The target is the curli assembly protein CsgC from Sphingomonadales, or possibly one domain of it.

Target sequence: MILPSCLAALLLPFASSTVPAMSDLPDALTLEVRQQGDTLEIQLIGDSPRTQQVSYLLEVTGQSSSRHRGKTTLAAHARTVLSTVRTTPGKSWCVRLLAEEEGREPYEILEGSCDAEG

The site lies mostly on beta strands, notably the stretches from Ser65 to Thr73 and from Thr80 to Thr87. The binder is a 94-residue minibinder whose fourth and fifth strands pair with these stretches, backbone to backbone.

Starting binder: MRIRIRLDDVDVEIEITFDDDEVTVRRDREDDDDGDEYYFYLPFRNGDEFEDEFNDPDGTRVTFEIEDEDDTVTVFIYINDDDDEDPLRIRIRR

Predicted structure:
């Protein structure tokens, strides 16, 4: 007796839309940083369980430096690469993200050799 | 659509590429095949705003402001952030 009970297991717990999450949601903005040979690649990733506007300041310091500020709307459940930076890292490098989401305190992500005084 | 801007005073070429859903800004220095690259993915939506700034070791600073409103993308380009200088302004209707 083989029941394809997988069809009955399509009980999507739509209750997953349950929590009016204020402070405990996963961060919608994250960084992926990769060093490949002589190139440092930084990707700013947006991935939100809800449609929301976000804003960010991404600072990359290496041989040259750059600042990337943006404000955009993330679609729910759609992973989006918001910015890609490819640069020469030099002797040391730092990537700093300051992120703001609706209804949450701003947060900061650091990668690399960031100077705490800076 | 592709816009190429030569900044002769600082030996920098800026290339801005516009596609339906994406703006890419690339900065190339003359004489340097290893110039930094910058990619800027914009799923253009009304009310989106972006600002980018590059600082080279020689002290050159170039700032971009990109505004996407309705059918128009406007790019402002500032060299060395002189308050007395008007920015280069590029306006594109999509």
């Amino acid at each position: 007796m083989i029941l394809p009970s997988c069809l009955a297991a399509l009980l999507l717990p739509f209750a997953s839309s349950t929590v009016p999450a204020m402070s405990d949601l996963p961060d919608a903005l994250t960084l992926e940083v990769r060093q490949q040979g002589d190139t440092l690649e930084i990707q700013l990733i947006g991935d939100s369980p809800r449609t929301q506007q976000v804003s960010y300041l991404l600072e990359v310091t290496g041989q040259s430096s750059s600042r990337h500020r943006g404000k955009t709307t993330l679609a729910a459940h759609a992973r989006t690469v918001l910015s890609t930076v490819r640069t020469t890292p030099g002797k040391s490098w730092c990537v700093r993200l300051l992120a703001e989401e609706e209804g949450r305190e701003p947060y900061e992500i650091l990668e690399g050799s960031c100077d705490a005084e800076g | 659509m592709r816009i190429r801007i030569r900044l002769d005073d600082v030996d920098v070429e800026i290339e801005i590429t516009f596609d339906d859903d994406e703006v890419t800004v690339r900065r190339d220095r003359e004489d340097d095949d290893d110039g930094d690259e910058y990619y800027f993915y914009l799923p253009f939506r009304n009310g989106d705003e972006f600002e980018d700034e590059f600082n080279d070791p020689d002290g050159t600073r170039v700032t971009f402001e990109i505004e996407d409103e309705d059918d128009t993308v406007t790019v402002f380009i500032y060299i060395n952030d002189d308050d007395d200088e008007d920015p280069l302004r590029i306006r594109i209707r999509r």

All structures and outcomes here are computed by a structure prediction model, and none is measured. Each mutant is made from, and compared with, the working design, meaning the best binder so far.

## Mutant 1: D56Q

The binder's Asp56 hydrogen-bonds to target Ser64. What happens with the longer, neutral side chain of D56Q?

The mutant ranks lower, and the model cannot place it confidently. Glutamine may fit poorly here, but no reliable contacts are available to show why.

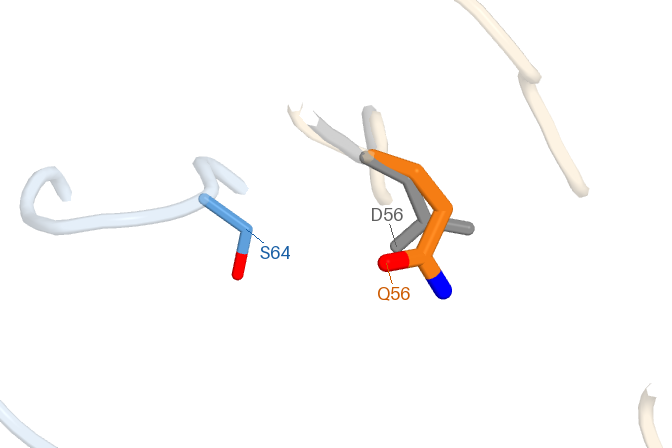
D56Q near target Ser64, with the old side chain gray, the new one orange and target residues blue. In every panel, a dashed line is a polar contact in that particular model; the discussion ignores those that don't recur across predictions.

## Mutant 2: R45N, E53M

The binder's Arg45 has no consistent partner, while its Glu53 pairs through the backbone with target Arg67. How do R45N and E53M fare together?

Predicted affinity decreases, and the docking becomes uncertain. Removing an acid opposite an arginine could be costly, though the two mutations cannot be separated.

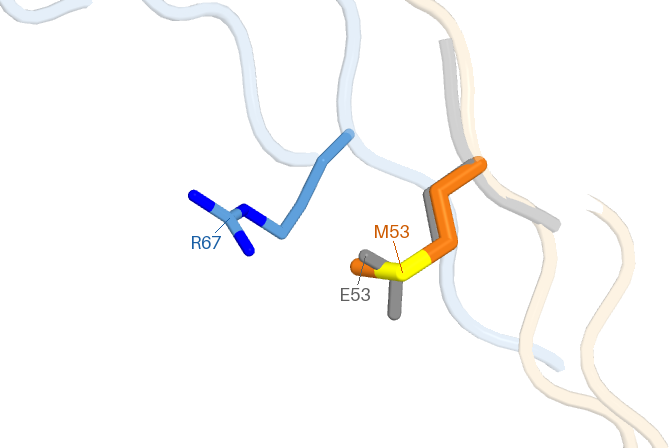
E53M beside target Arg67.

## Mutant 3: Y39Q, E51K

Binder Tyr39 pairs with target Thr84 and rests against Thr84 and Arg86. Binder Glu51 pairs and forms a salt bridge with target Arg69. What follows from Y39Q and E51K?

The ranking is essentially unchanged. Both backbone pairings survive, the salt bridge disappears, and Gln39 hydrogen-bonds to target Arg86. Either these side chains matter little or their effects cancel.

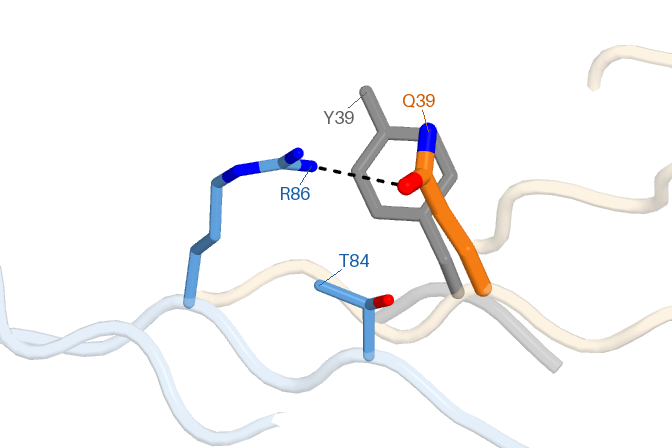
Y39Q with target Thr84 and Arg86.

## Mutant 4: D48Y

In a binder loop, Asp48 sits against target Thr72 and hydrogen-bonds to it. What does the aromatic ring of D48Y do?

It is predicted to diminish binding, and no dependable pose emerges. A small hydrogen-bond acceptor probably suits this spot better than a bulky ring.

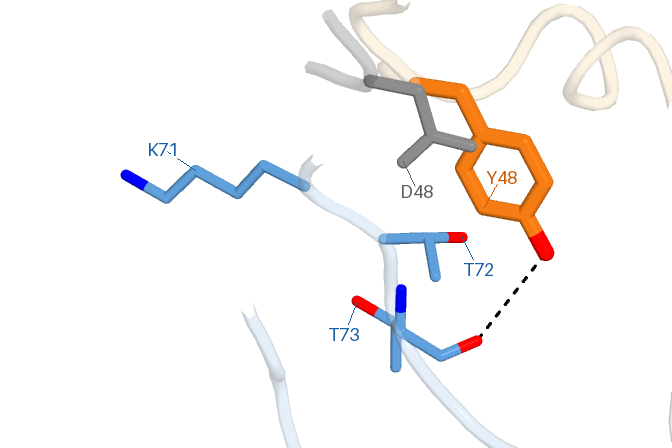
D48Y near target Lys71, Thr72 and Thr73.

## Mutant 5: F50M, D52Q

The binder's Phe50 lies against target Tyr56 and Gly70, and its Asp52 hydrogen-bonds to target His68. Do F50M and D52Q change the prediction?

Predicted affinity stays about level. Met50 only grazes target Arg69 and Gly70, while Gln52 keeps the bond to His68 and also leans against it. Position 52 may need a hydrogen-bonding group more than a charge.

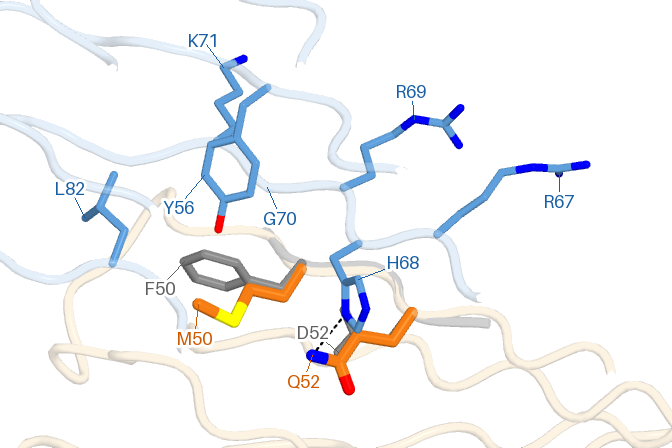
F50M and D52Q among target residues including Tyr56, His68, Arg69 and Gly70.

## Mutant 6: Y39W

Binder Tyr39 touches target Thr84 and Arg86, with a backbone bond to Thr84. How does the larger ring of Y39W compare?

The two designs rank about equally. Trp39 contacts target Arg86 but loses the contacts with Thr84, suggesting a tolerant position where extra bulk earns nothing.

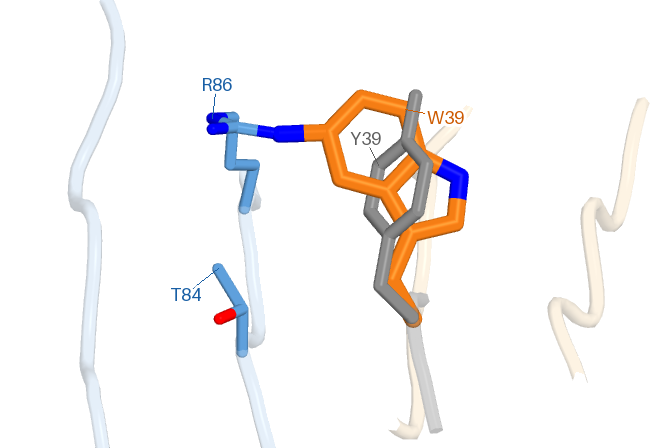
Y39W alongside target Thr84 and Arg86.

## Mutant 7: E37F, D48Y, E53L

The binder's Glu37 and Glu53 pair with target Arg86 and Arg67, respectively, and its Asp48 bonds to target Thr72. What comes of combining E37F, D48Y and E53L?

By the model, this mutant is far less likely to bind, and its position is unresolved. D48Y is already unfavorable alone, and losing the acids opposite the arginines plausibly adds to the cost.

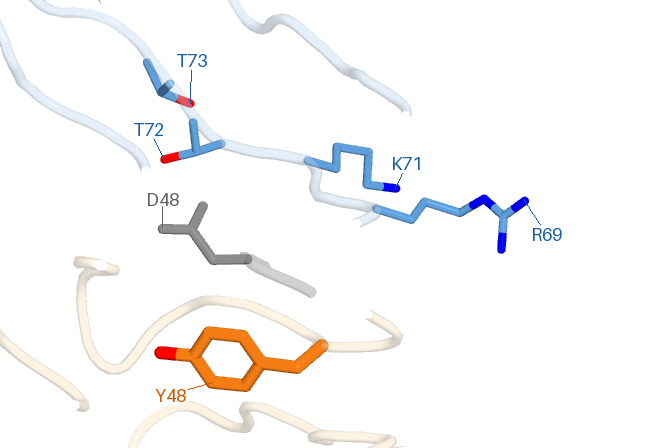
D48Y near target Arg69, Lys71, Thr72 and Thr73, with the mutant laid onto the earlier design's pose.

## Mutant 8: R27N, D48N, F50T

Binder Arg27 brushes target Ser64, while binder Asp48 bonds to target Thr72 and binder Phe50 contacts target Tyr56 and Gly70. Where do R27N, D48N and F50T leave the design?

Predicted affinity is lower, again without a trustworthy pose. The lost charge at 48 or the smaller side chain at 50 could be responsible, but none of the mutations is tested alone.

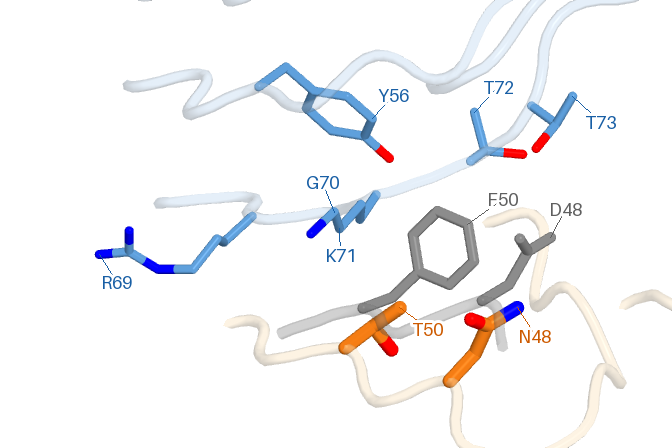
D48N and F50T near target residues including Tyr56, Gly70 and Thr72.

## Mutant 9: F50Y, D56Y

The binder's Phe50 still meets target Tyr56 and Gly70, and its Asp56 bonds to target Ser64. What is the effect of F50Y with D56Y?

Predicted affinity increases, and this becomes the working design. Tyr50 hydrogen-bonds to and rests against target His68, while the binder's new Tyr56 hardly reaches Ser64. Binder Glu37 gains a salt bridge to target Arg86 as binder Tyr39 loses contact with that arginine. The added hydroxyl at 50 is a plausible cause, though not isolated, and the bond from 56 to Ser64 appears dispensable.

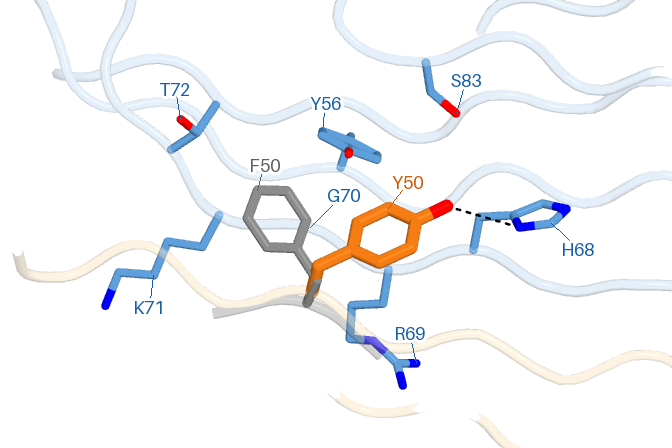
F50Y among target residues including Tyr56, His68, Arg69 and Gly70.

## Mutant 10: Y38N

Binder Tyr38 lies against target His68 and Val85 and now hydrogen-bonds to His68. How does the much smaller amide of Y38N perform?

It ranks higher and is carried forward. Asn38 retains those contacts and adds a hydrogen bond to target Ser83, although binder Tyr39 loses a backbone bond to that serine. A short amide, able to both donate and accept, seems well matched to these polar neighbors.

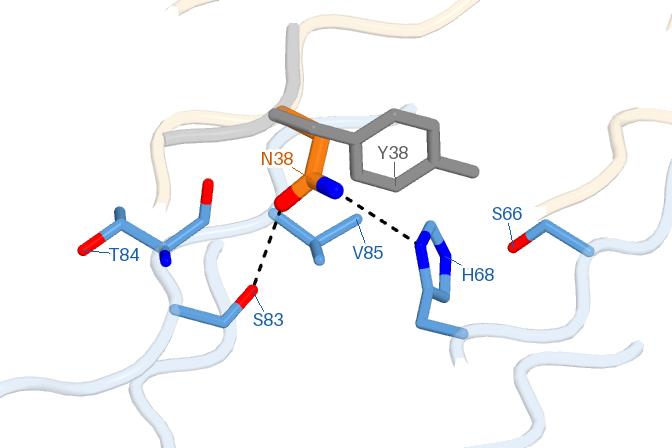
Y38N with target Ser66, His68, Ser83, Thr84 and Val85.

## Mutant 11: F40H

The binder's Phe40 presses against target Ser83. What happens when F40H makes the ring smaller and more polar?

The mutant is less likely to bind, by the model. His40 only skims target Thr84, and binder Tyr50 gains contact with target Gly70 but loses its bond to His68. Binder Glu49 and Glu51 also lose packing. The phenyl ring may help seat the neighboring strand.

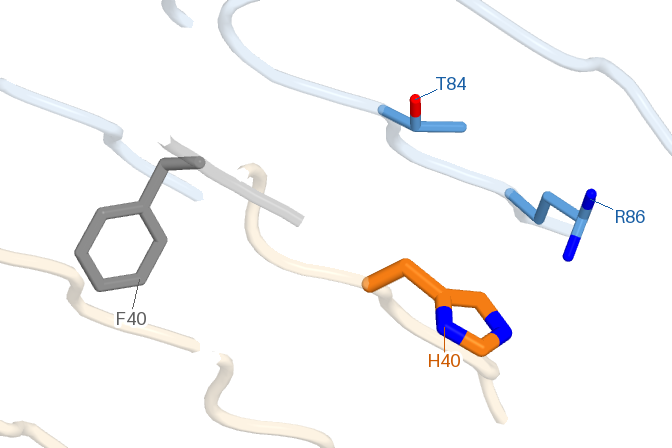
F40H near target Thr84 and Arg86, with the old binder laid onto the new pose.

## Mutant 12: N38F

Binder Asn38 hydrogen-bonds to target His68 and Ser83 and contacts Val85. What does a nonpolar ring, N38F, bring here?

Predicted affinity decreases. Phe38 still packs with His68 and Val85 but makes neither hydrogen bond, and a new bond from binder Arg45 to the backbone of target Thr73 does not compensate. Since asparagine outranks both tyrosine and phenylalanine, polar contacts likely matter more than bulk here.

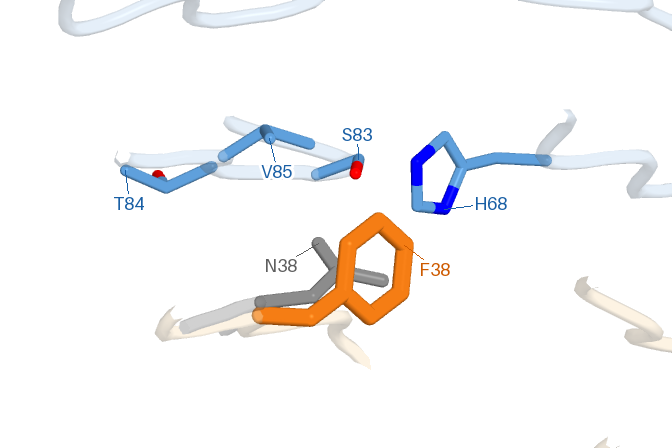
N38F with target His68, Ser83, Thr84 and Val85.

## Mutant 13: E51D, D52G, E53H

The binder's Glu51, Asp52 and Glu53 engage target Arg69, His68 and Arg67, in that order. How does the strand respond to E51D, D52G and E53H?

The mutant ranks far lower. The pairing slips by two residues, putting Asp51 opposite target Arg67 and His53 opposite Ser65, while Gly52 makes little contact. Binder Asp48 leaves target Thr72 for Tyr56 and His68. Together, the original side chains probably help set the strand's register.

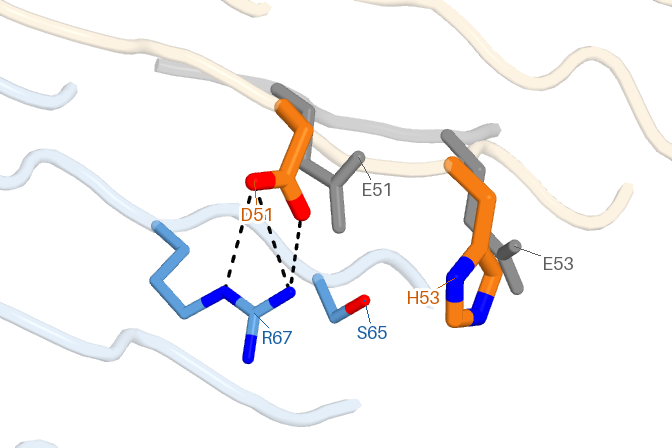
E51D and E53H with target Ser65 and Arg67, the old binder laid onto the new pose.

## Mutant 14: D34S, N38Q, Y39R

Binder Asp34 grazes target Thr88, binder Asn38 bridges target His68 and Ser83, and binder Tyr39 pairs with target Thr84. What results from D34S, N38Q and Y39R?

The combination is predicted to diminish binding. Ser34 remains peripheral, and Gln38 keeps its hydrogen bonds but loses packing with His68 and Val85. Arg39 no longer pairs with Thr84, and binder Asp48 loses its bond to target Thr72. Repulsion between Arg39 and target Arg86 is one possible cause among several.

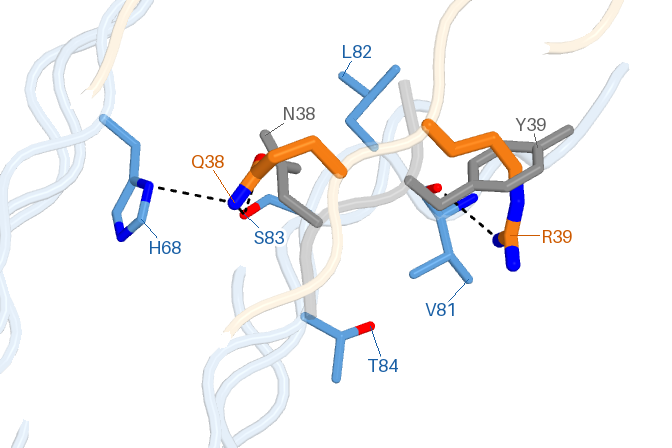
N38Q and Y39R near target His68 and Val81 through Thr84, with the old binder laid onto the new pose.

## Mutant 15: E49T, N55R

The binder's Glu49 pairs with and rests against target Lys71, and its Asn55 bonds to target Ser65 through both backbone and side chain. How do E49T and N55R compare?

Predicted affinity is higher, so both enter the working design. The backbone pairings persist without the old side-chain contacts. Binder Glu53 gains a salt bridge to target Arg67, and binder Asp48 now touches Lys71. Threonine's preference for strands may help, but the local contacts do not explain the gain.

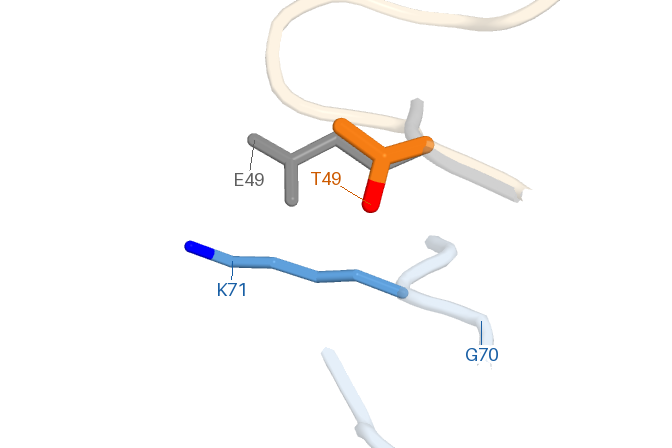
E49T beside target Gly70 and Lys71.

## Mutant 16: E22R, D36E, Y39E

Binder Glu22 has no regular partner, binder Asp36 now barely reaches target His68, Arg86 and Thr87, and binder Tyr39 pairs with target Thr84. What do E22R, D36E and Y39E do?

They are predicted to boost binding and are kept. Arg22 hydrogen-bonds to the backbone of target Val81. Glu36 bonds to target Ser66 and His68 and lies against Val85 and Thr87, while Glu39 preserves the Thr84 pairing. Binder Arg27 and Asp34 gain bonds to target Ser64, though some packing is lost elsewhere. Longer reach at 22 and 36 may help, but the credit belongs to the set.

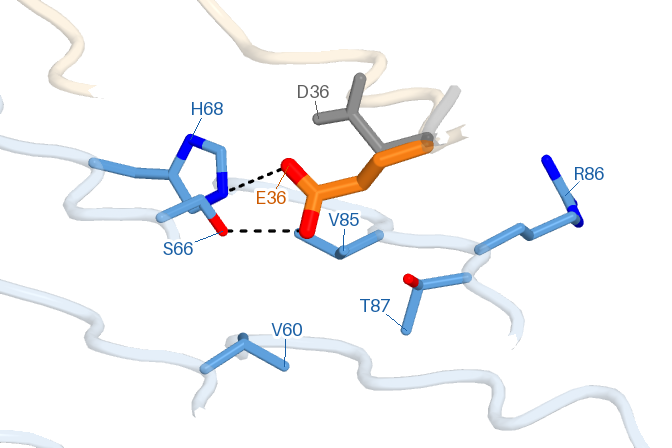
D36E among target residues including Ser66, His68, Val85 and Thr87.

## Mutant 17: P43V, D52L

The binder's loop residue Pro43 lightly touches target Thr72, and its Asp52 hydrogen-bonds to target His68. What is the outcome of P43V with D52L?

Predicted affinity decreases sharply, and the binder shifts. Leu52 touches His68 but cannot hydrogen-bond through its side chain. Val43 pairs with target Leu82, and binder Glu39 now pairs with Arg86. Replacing proline frees a backbone NH, which may invite this different register.

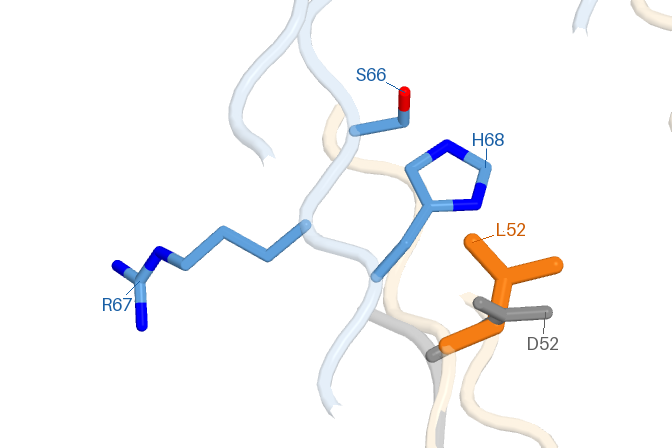
D52L near target Ser66, Arg67 and His68.

## Mutant 18: E37I, D52L

Binder Glu37 pairs and forms a salt bridge with target Arg86, while binder Asp52 bonds to target His68. How do E37I and D52L fare?

The mutant ranks much lower. Ile37 loses both the pairing and the salt bridge, and Leu52 merely rests against His68. Binder Arg22, Glu36 and Asn38 also lose hydrogen bonds. Both mutants containing D52L fall steeply, which casts suspicion on that leucine without isolating it.

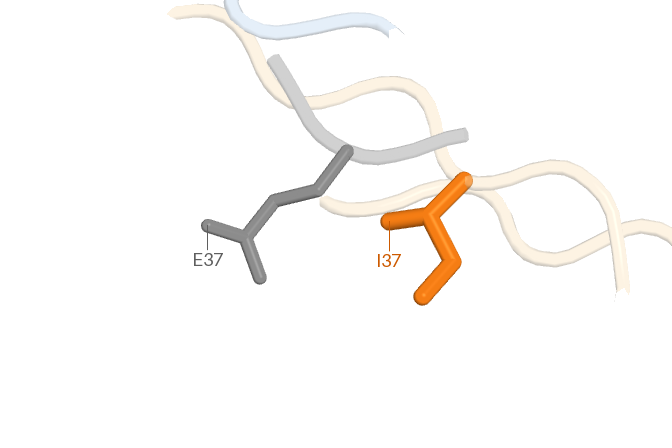
E37I, with the old binder laid onto the new pose and no target residue close enough to draw.

## What this target wants

The best design overall is mutant 16, which carries E22R, D36E, Y38N, Y39E, E49T, F50Y, N55R and D56Y. It ranks far higher than the start, and its predicted interface is confident.

Final binder: MRIRIRLDDVDVEIEITFDDDRVTVRRDREDDDDGEENEFYLPFRNGDTYEDEFRYPDGTRVTFEIEDEDDTVTVFIYINDDDDEDPLRIRIRR

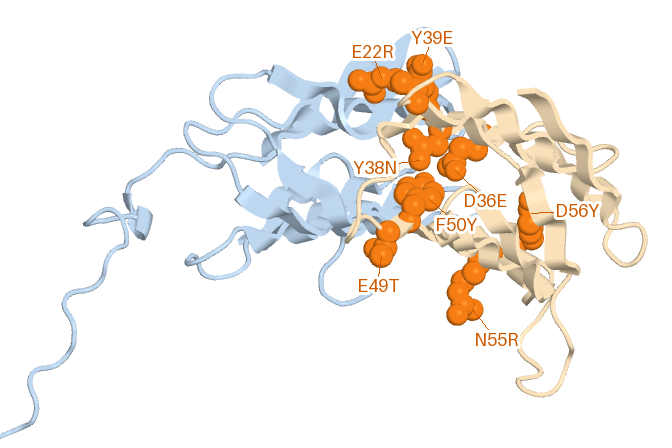
The final complex, with the target pale blue, the binder pale orange and side chains that differ from the start as orange spheres.

The predictions favor two binder strands held in register. Binder positions 37, 39 and 41 pair with target Arg86, Thr84 and Leu82, and positions 49, 51, 53 and 55 with target Lys71, Arg69, Arg67 and Ser65.

Between these strands, target His68 draws hydrogen bonds from binder Glu36, Asn38, Tyr50 and Asp52. Single mutations give the clearest support for a short amide at binder position 38, phenylalanine at 40 against target Ser83, and aspartate over tyrosine at 48 beside target Thr72. Combined mutations suggest keeping acids at 37 and 53 opposite the target's arginines, and a polar side chain at 52. Position 39 accepts varied side chains, though the mutant with arginine there ranks lower.

The predictions disfavor aromatic rings at binder positions 38 and 48, histidine at 40 and glutamine at 56. They also warn against combinations that swap the acids at 37, 52 or 53 for hydrophobic residues, or that let either strand slip out of register.